User: The target is the mitochondrial 10 kDa heat shock protein of jawed vertebrates: MAGQAFRKFLPLFDRVLVERSAAETVTKGGIMLPEKSQGKVLQATVVAVGSGGKGKSGEIEPVSVKVGDKVLLPEYGGTKVVLDDKDYFLFRDSDILGKYVD

The starting minibinder is: GQEENEDDRENRIIRQMAIELAEDKAELAELMKNGGSPEEIEMLQQIIRSLAEQLAERMRRARAS

This is the structural model for those sequences.
């Protein structure tokens, strides 16, 4: 019924808390990745979801993703949330570009 | 063929961010009108502040070029 909290953090309304995928900086054999390839990582995993947004009739419409989904984020936006010394990001459900299904 | 240059792409992103900022501000106004808790209001204000700062930074970069 309600959203799903994570580490005592519950996203409001249609917000979704995500953890960005770690960028690989070390390759096998000691080859260093080019530093210019360290653009923002746009792939993330959903770790918490809000209870949903209000629909036109005032009913709560659940968010489109669930905890554990892998998603693609836009290149802008998001609000950083630090939980237990680790960075997480809060996005509106409608701003998430898509879900990976493999 | 026609291709979007870097300035046109950045302007599109800026416009999209401005729309989202307006939506978030409208949501905040509704929350305050309906007596939202201090915690709810502060979280949404934090979201608005973060987006506004990102937008301002992009607008500054666009003007500097």
């Amino acid at each position: 019924m309600a959203g799903q909290a994570f580490r005592k953090f519950l996203p409001l309304f249609d917000r979704v808390l995500v953890e960005r995928s770690a960028a690989e900086t070390v390759t096998k054999g000691g080859i260093m990745l080019p530093e210019k390839s360290q653009g923002k990582v746009l792939q993330a995993t959903v770790v918490a979801v809000g209870s949903g947004g209000k629909g036109k009739s005032g009913e709560i419409e659940p968010v489109s993703v669930k905890v554990g989904d892998k998603v693609l984020l836009p290149e802008y936006g998001g609000t950083k949330v630090v939980l237990d010394d680790k960075d997480y990001f809060l996005f509106r459900d409608s701003d998430i570009l898509g879900k990976y299904v493999d | 063929g026609q291709e979007e240059n870097e300035d046109d792409r950045e302007n599109r992103i800026i416009r999209q961010m401005a729309i989202e900022l307006a939506e978030d501000k409208a949501e905040l106004a509704e929350l305050m009108k309906n007596g939202g808790s201090p915690e709810e209001i502060e979280m949404l204000q934090q979201i608005i502040r973060s987006l506004a700062e990102q937008l301002a930074e992009r607008m500054r970069r666009a003007r500097a070029s």

Where do they meet?

Model: Binder helix 1 touches target Y76 and F13 and forms salt bridges with target E75, R15 and R92. Helix 2 lies against the target's hydrophobic F9, L12 and L90 and its G77 to T79 stretch. All structures and outcomes here are computed, not measured.

User: Which binds more strongly, the start or a candidate with D to N at position 24 and Q to N at position 54?

Model: The start is predicted to. Its D24 pairs with target R15 and R92, and its Q54 hydrogen-bonds to the backbone of target G77 and G78. Losing charge or reach could matter, but the candidate cannot be placed reliably.

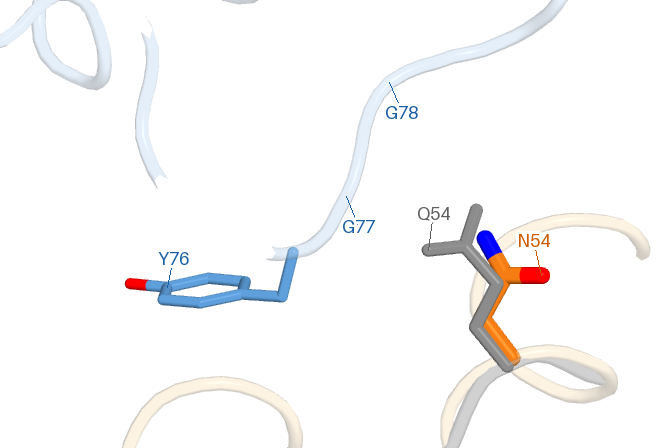
Q to N at position 54, overlaid on the earlier pose, with the old side chain gray, the new orange, and target Y76, G77 and G78 blue. Each close-up shows one of several predicted models, with close polar atoms joined by dashes; a bond that most other predictions lack is treated as absent in the text.

User: With E to K at position 27 and L to V at position 31, does binding stay the same?

Model: No, predicted binding decreases. Binder E27 pairs with target R15 and R92, which lysine may repel, and binder L31 touches target F13, which valine may not reach. The new pose is uncertain.

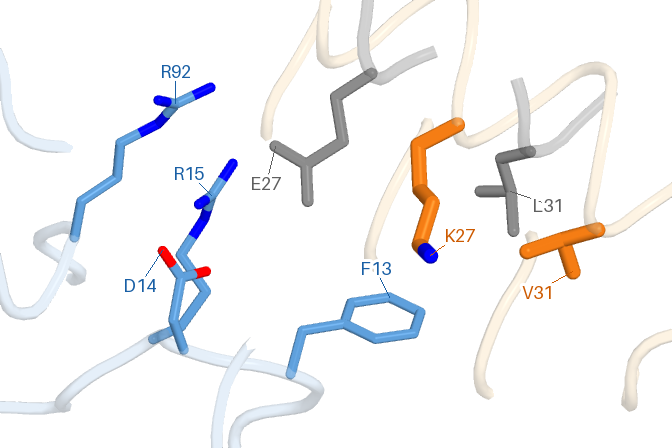
E to K at position 27 and L to V at position 31, near target F13, D14, R15 and R92.

User: Does E to W at position 40 diminish binding?

Model: Yes, in the prediction. Binder E40 rests against target L12. Tryptophan may be too bulky there, though no dependable pose shows this.

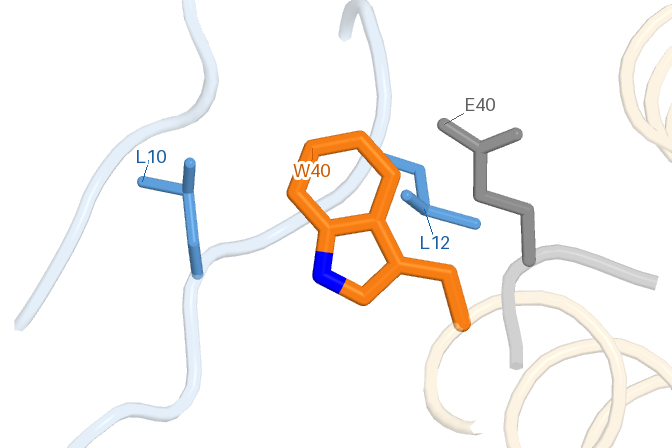
E to W at position 40, near target L10 and L12.

User: Suppose the swap is L to G at position 31. What happens?

Model: Binding is expected to weaken. The pose is unresolved, but glycine removes the side chain touching target F13 and may loosen the helix.

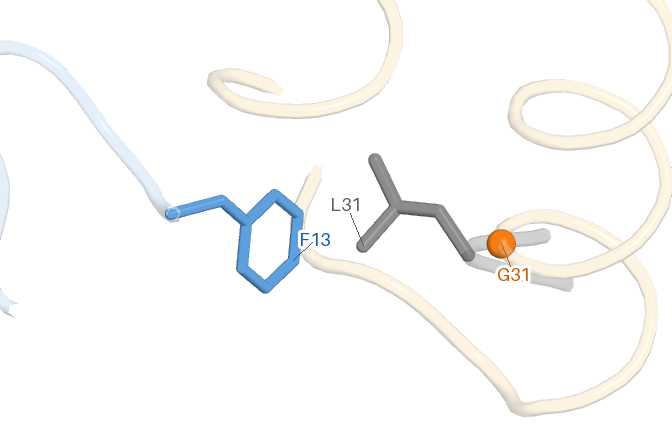
L to G at position 31, near target F13.

User: How does Q to S at position 54 rank against the working design?

Model: The working design, still the start, is predicted to bind more strongly. Serine may be too short to reach the backbone of target G77 and G78, although the candidate's placement is unclear.

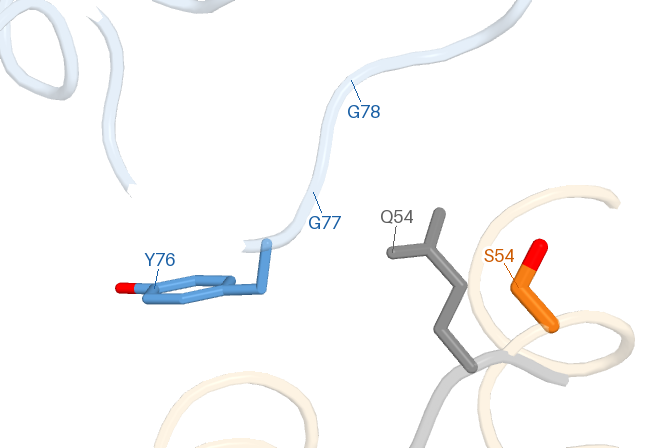
Q to S at position 54, near target Y76, G77 and G78.

User: Is binding unchanged by L to M at position 44 plus Q to G at position 54?

Model: No, computed binding falls. Binder L44 only grazes target R15, while glycine removes binder Q54's hydrogen-bonding amide. Without a trustworthy pose or separate swaps, their shares are unknown.

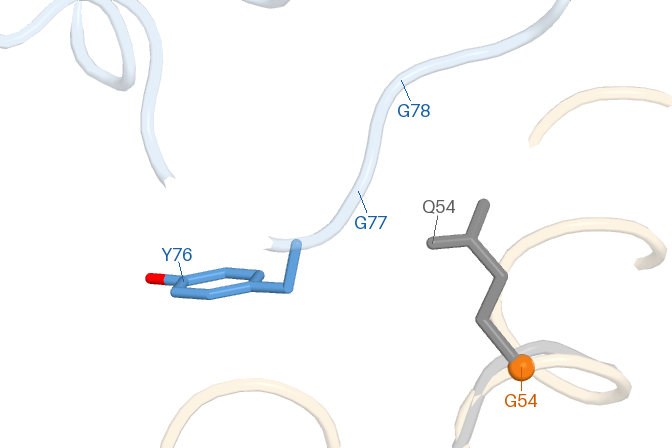
Q to G at position 54, overlaid on the earlier pose near target Y76, G77 and G78.

User: With M to F at position 43, is binding diminished?

Model: No, predicted binding is greatly enhanced. Methionine touches target F9, L12 and L90; phenylalanine touches target P11, L12, F13, R15 and L90, and binder L44 gains contact with target F13. The ring probably fills this largely hydrophobic patch better. This becomes the working design.

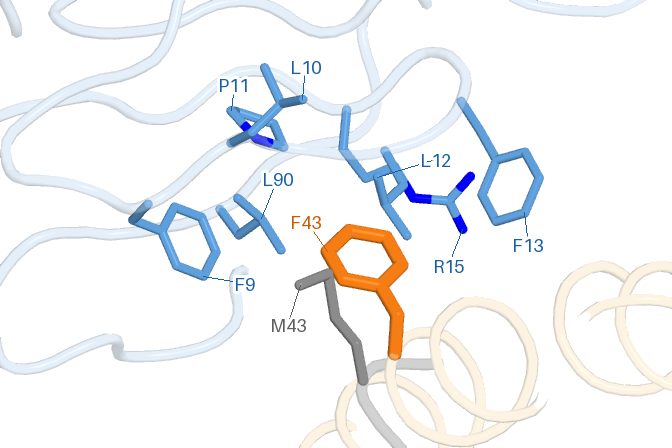
M to F at position 43, among target F9, P11, L12, F13, R15 and L90.

User: What happens with Q to H at position 16 and E to L at position 20?

Model: Modelled binding improves, and both swaps carry forward. Binder H16 keeps glutamine's contact with target Y76 and adds a hydrogen bond. Binder L20 only skims target Y76 and D95, but removes a negative charge beside the latter. Either swap could be responsible. Binder Q54 loses its packing against target G77.

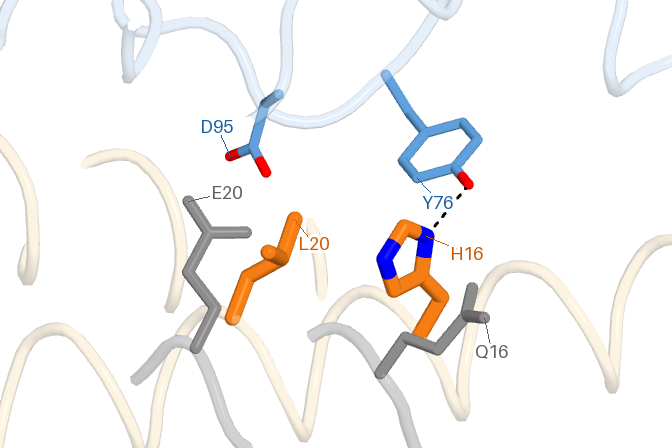
Q to H at position 16 and E to L at position 20, near target Y76 and D95.

User: Which is stronger, E to R at position 23 or the working design?

Model: The candidate is predicted stronger and becomes the working design. Glutamate hardly reaches target R92, whereas arginine lies against it and forms a salt bridge with target D95. These gains apparently outweigh repulsion between the arginines.

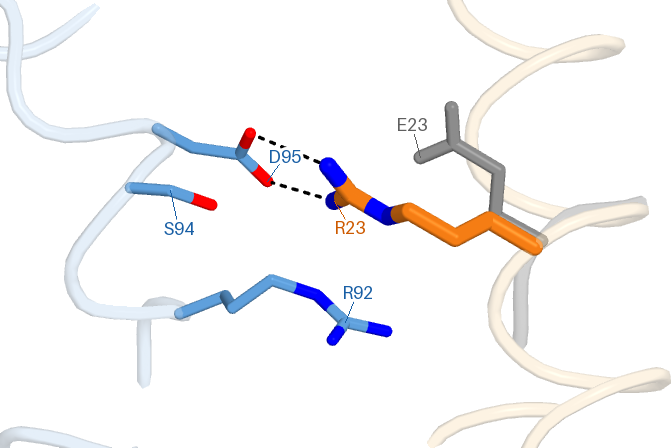
E to R at position 23, near target R92, S94 and D95.

User: If E to D at position 30 and E to G at position 40 are the only differences, does binding stay the same?

Model: No, it is predicted to decrease. Neither residue at position 30 steadily contacts the target. Binder E40 now rests on target F13, and glycine gives up most of that contact, a plausible cost even though binder F43 picks up target F9.

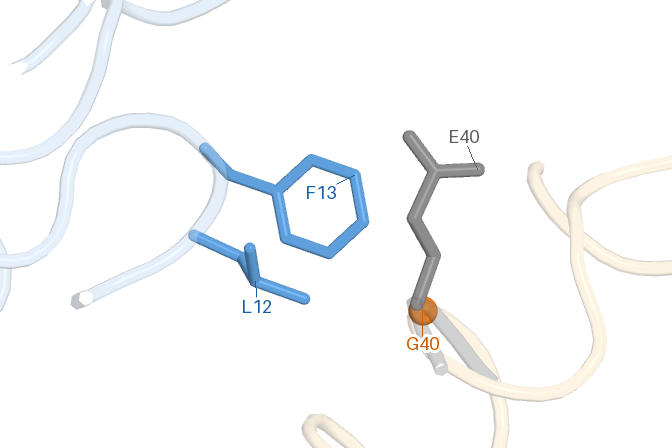
E to G at position 40, near target L12 and F13.

User: Does S to L at position 50 reduce binding?

Model: Yes, as modelled. Serine sits against target T79; leucine merely brushes target T79, K80 and V81, and the binder shifts, perhaps to accommodate its bulk. Binder Q54 gains target K80 and binder L20 gains target G77, but binder R9, M17 and I47 lose target K40, Y76 and R15, respectively.

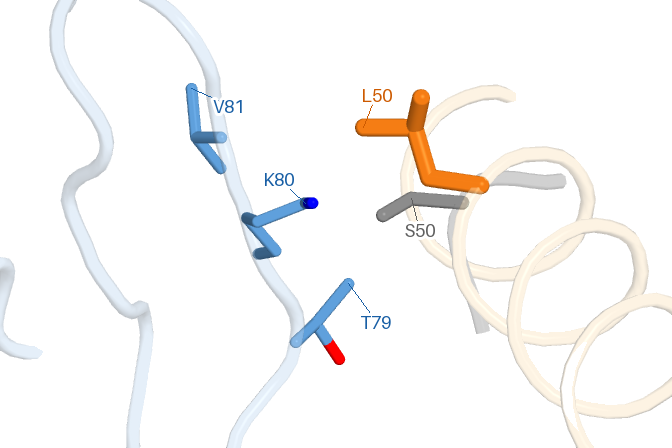
S to L at position 50, near target T79, K80 and V81, with the old binder overlaid on the new pose.

User: Suppose E to G at position 40 accompanies S to L at position 50?

Model: Binding is expected to weaken. Close contact with target F13 and T79 fades at these positions, and the surrounding contacts rearrange as with the leucine alone.

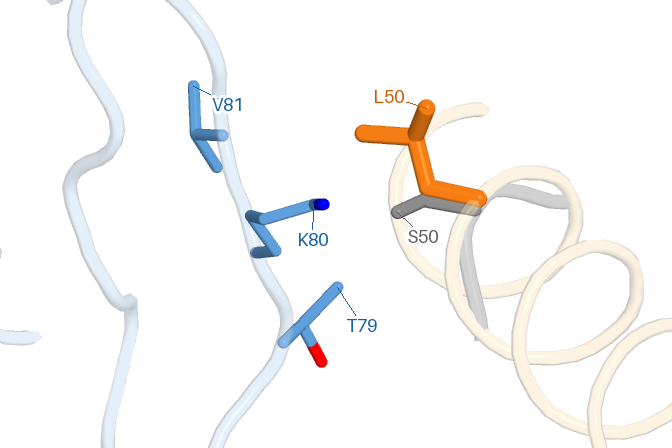
S to L at position 50, near target T79, K80 and V81, with the old binder overlaid on the new pose.

User: How does D to N at position 24 alone compare with the working design?

Model: They look about equivalent in the prediction, so aspartate stays. Salt bridges to target R15 and R92 give way to a hydrogen bond with R15, suggesting this charge is dispensable here.

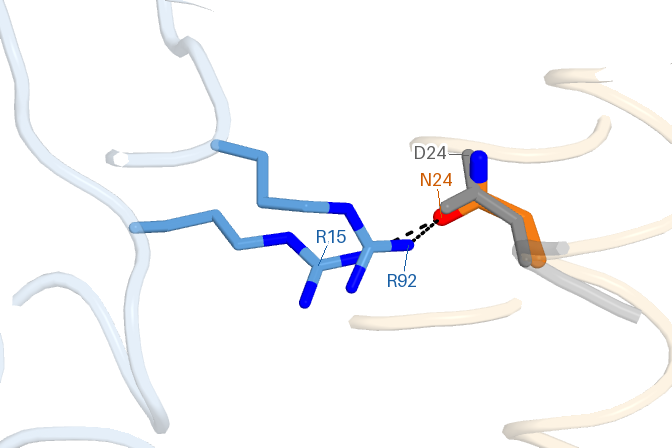
D to N at position 24, near target R15 and R92.

User: If E to G at position 40 is the only difference, is binding unchanged?

Model: No, predicted binding drops sharply. Glycine scarcely touches target L12 and F13 and may destabilize helix 2; binder R9 also loses target K40. The contacts don't explain why the paired swaps containing this glycine cost less.

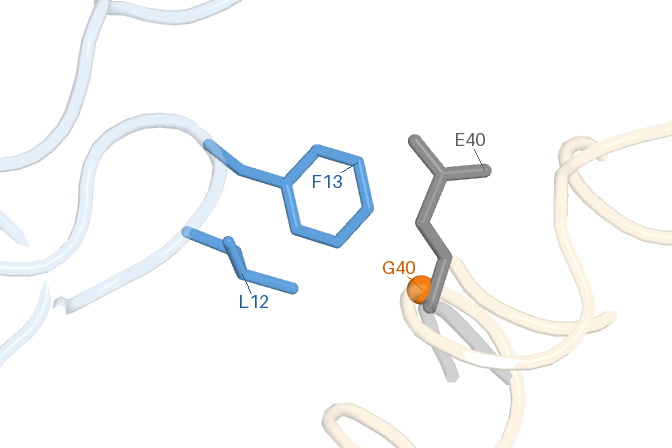
E to G at position 40, near target L12 and F13.

User: Does K to R at position 33 diminish binding?

Model: No, computed binding is about the same, and lysine stays. Neither side chain has a lasting target contact. Binder R9 loses target K40 here too, so that contact seems unimportant.

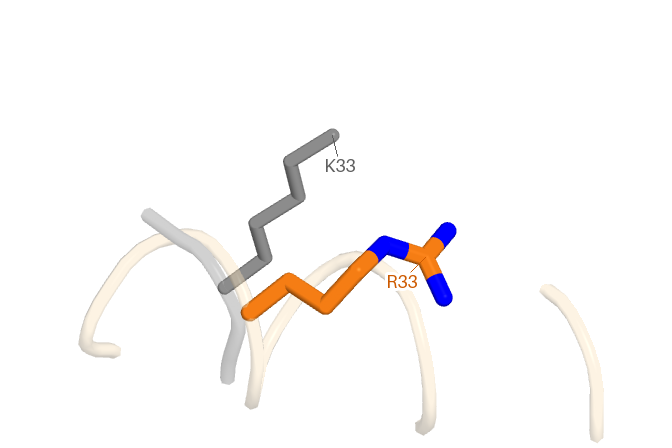
K to R at position 33, with no target residue close enough to draw.

User: What would E to L at position 40 do?

Model: It is predicted to weaken binding greatly. Glutamate's contact with target F13 might suggest a hydrophobic replacement, yet leucine, like tryptophan earlier, yields no reliable pose. The contacts leave the preference for glutamate unexplained.

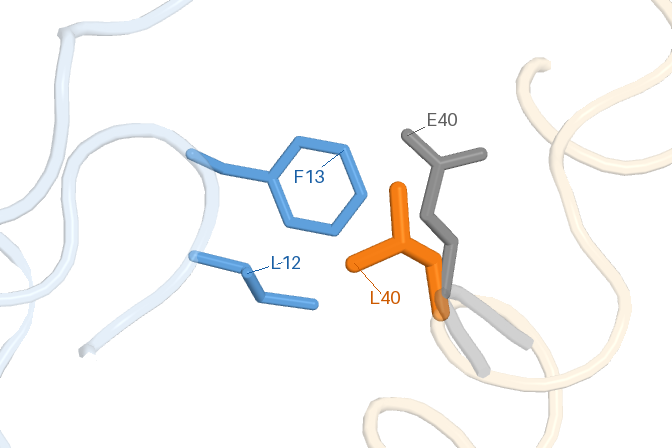
E to L at position 40, overlaid on the earlier pose near target L12 and F13.

User: How does S to L at position 50 with Q to N at position 54 rank?

Model: The working design is predicted to bind far more strongly. The binder shifts: position 50 trades target T79 for V81, and position 54 trades the backbone of target G77 and G78 for that of K80. Target Y76 loses binder H16's hydrogen bond and binder M17's contact, suggesting the disturbance spreads to helix 1.

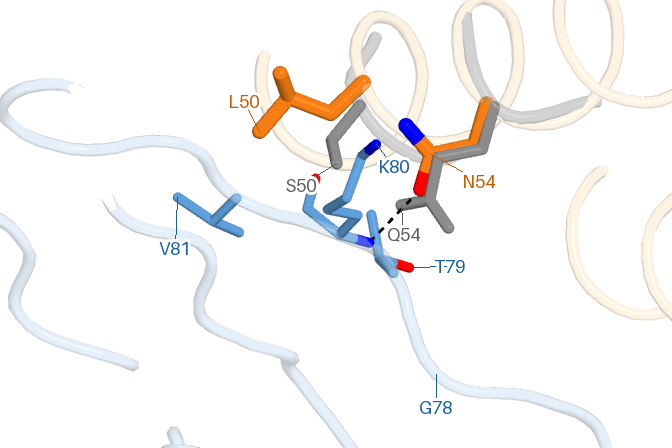
S to L at position 50 and Q to N at position 54, near target G78 to V81, with the old binder overlaid on the new pose.

User: With D to N at position 24 and S to L at position 50, does binding remain the same?

Model: No, modelled binding decreases. Binder N24 replaces the salt bridges with a hydrogen bond to target R15, binder L50 only grazes target T79, and target Y76 again loses contacts. Given each swap's result alone, leucine is the likelier cause.

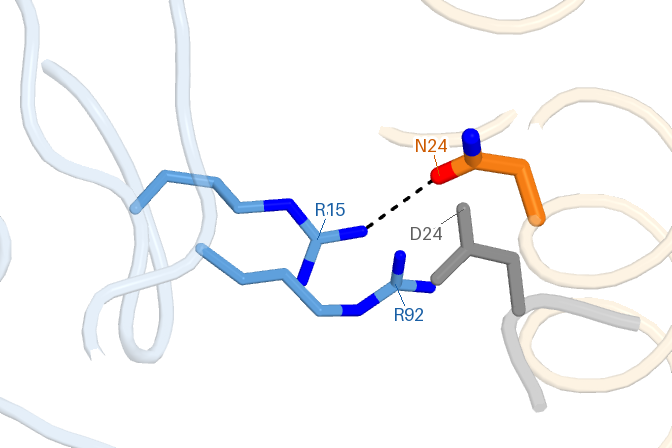
D to N at position 24, near target R15 and R92.

User: Which design is best overall?

Model: The one carrying H16, L20, R23 and F43, with a confidently modelled interface and predicted binding far better than the start: GQEENEDDRENRIIRHMAILLARDKAELAELMKNGGSPEEIEFLQQIIRSLAEQLAERMRRARAS

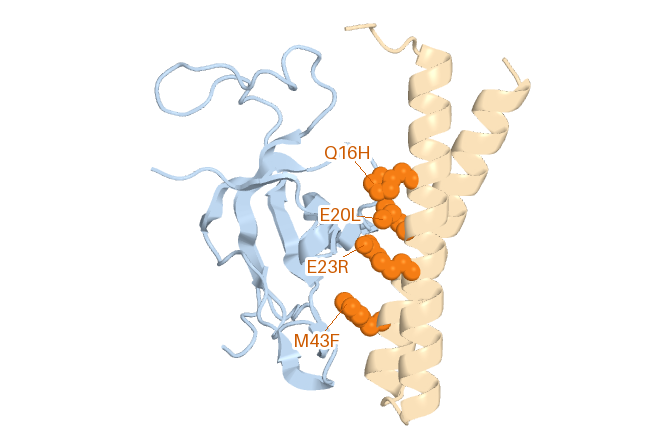
The final complex, target pale blue and binder pale orange, with side chains changed from the start as orange spheres.

User: What does this target want from a binder?

Model: The predictions favor an aromatic ring at binder position 43 against target P11, L12, F13 and L90, flanked by hydrophobic binder L31, L44 and I47. They favor arginine at 23 for target D95, and histidine at 16 for target Y76 together with uncharged leucine at 20. Binder D24 and E27 face target R15 and R92, though 24 tolerates asparagine.

They also favor glutamate at 40, small serine at 50 beside target T79, and glutamine at 54 to reach the backbone of target G77 and G78. They disfavor glycine at 31 or 40, leucine or tryptophan at 40, leucine at 50, shorter side chains at 54, and lysine at 27 combined with valine at 31.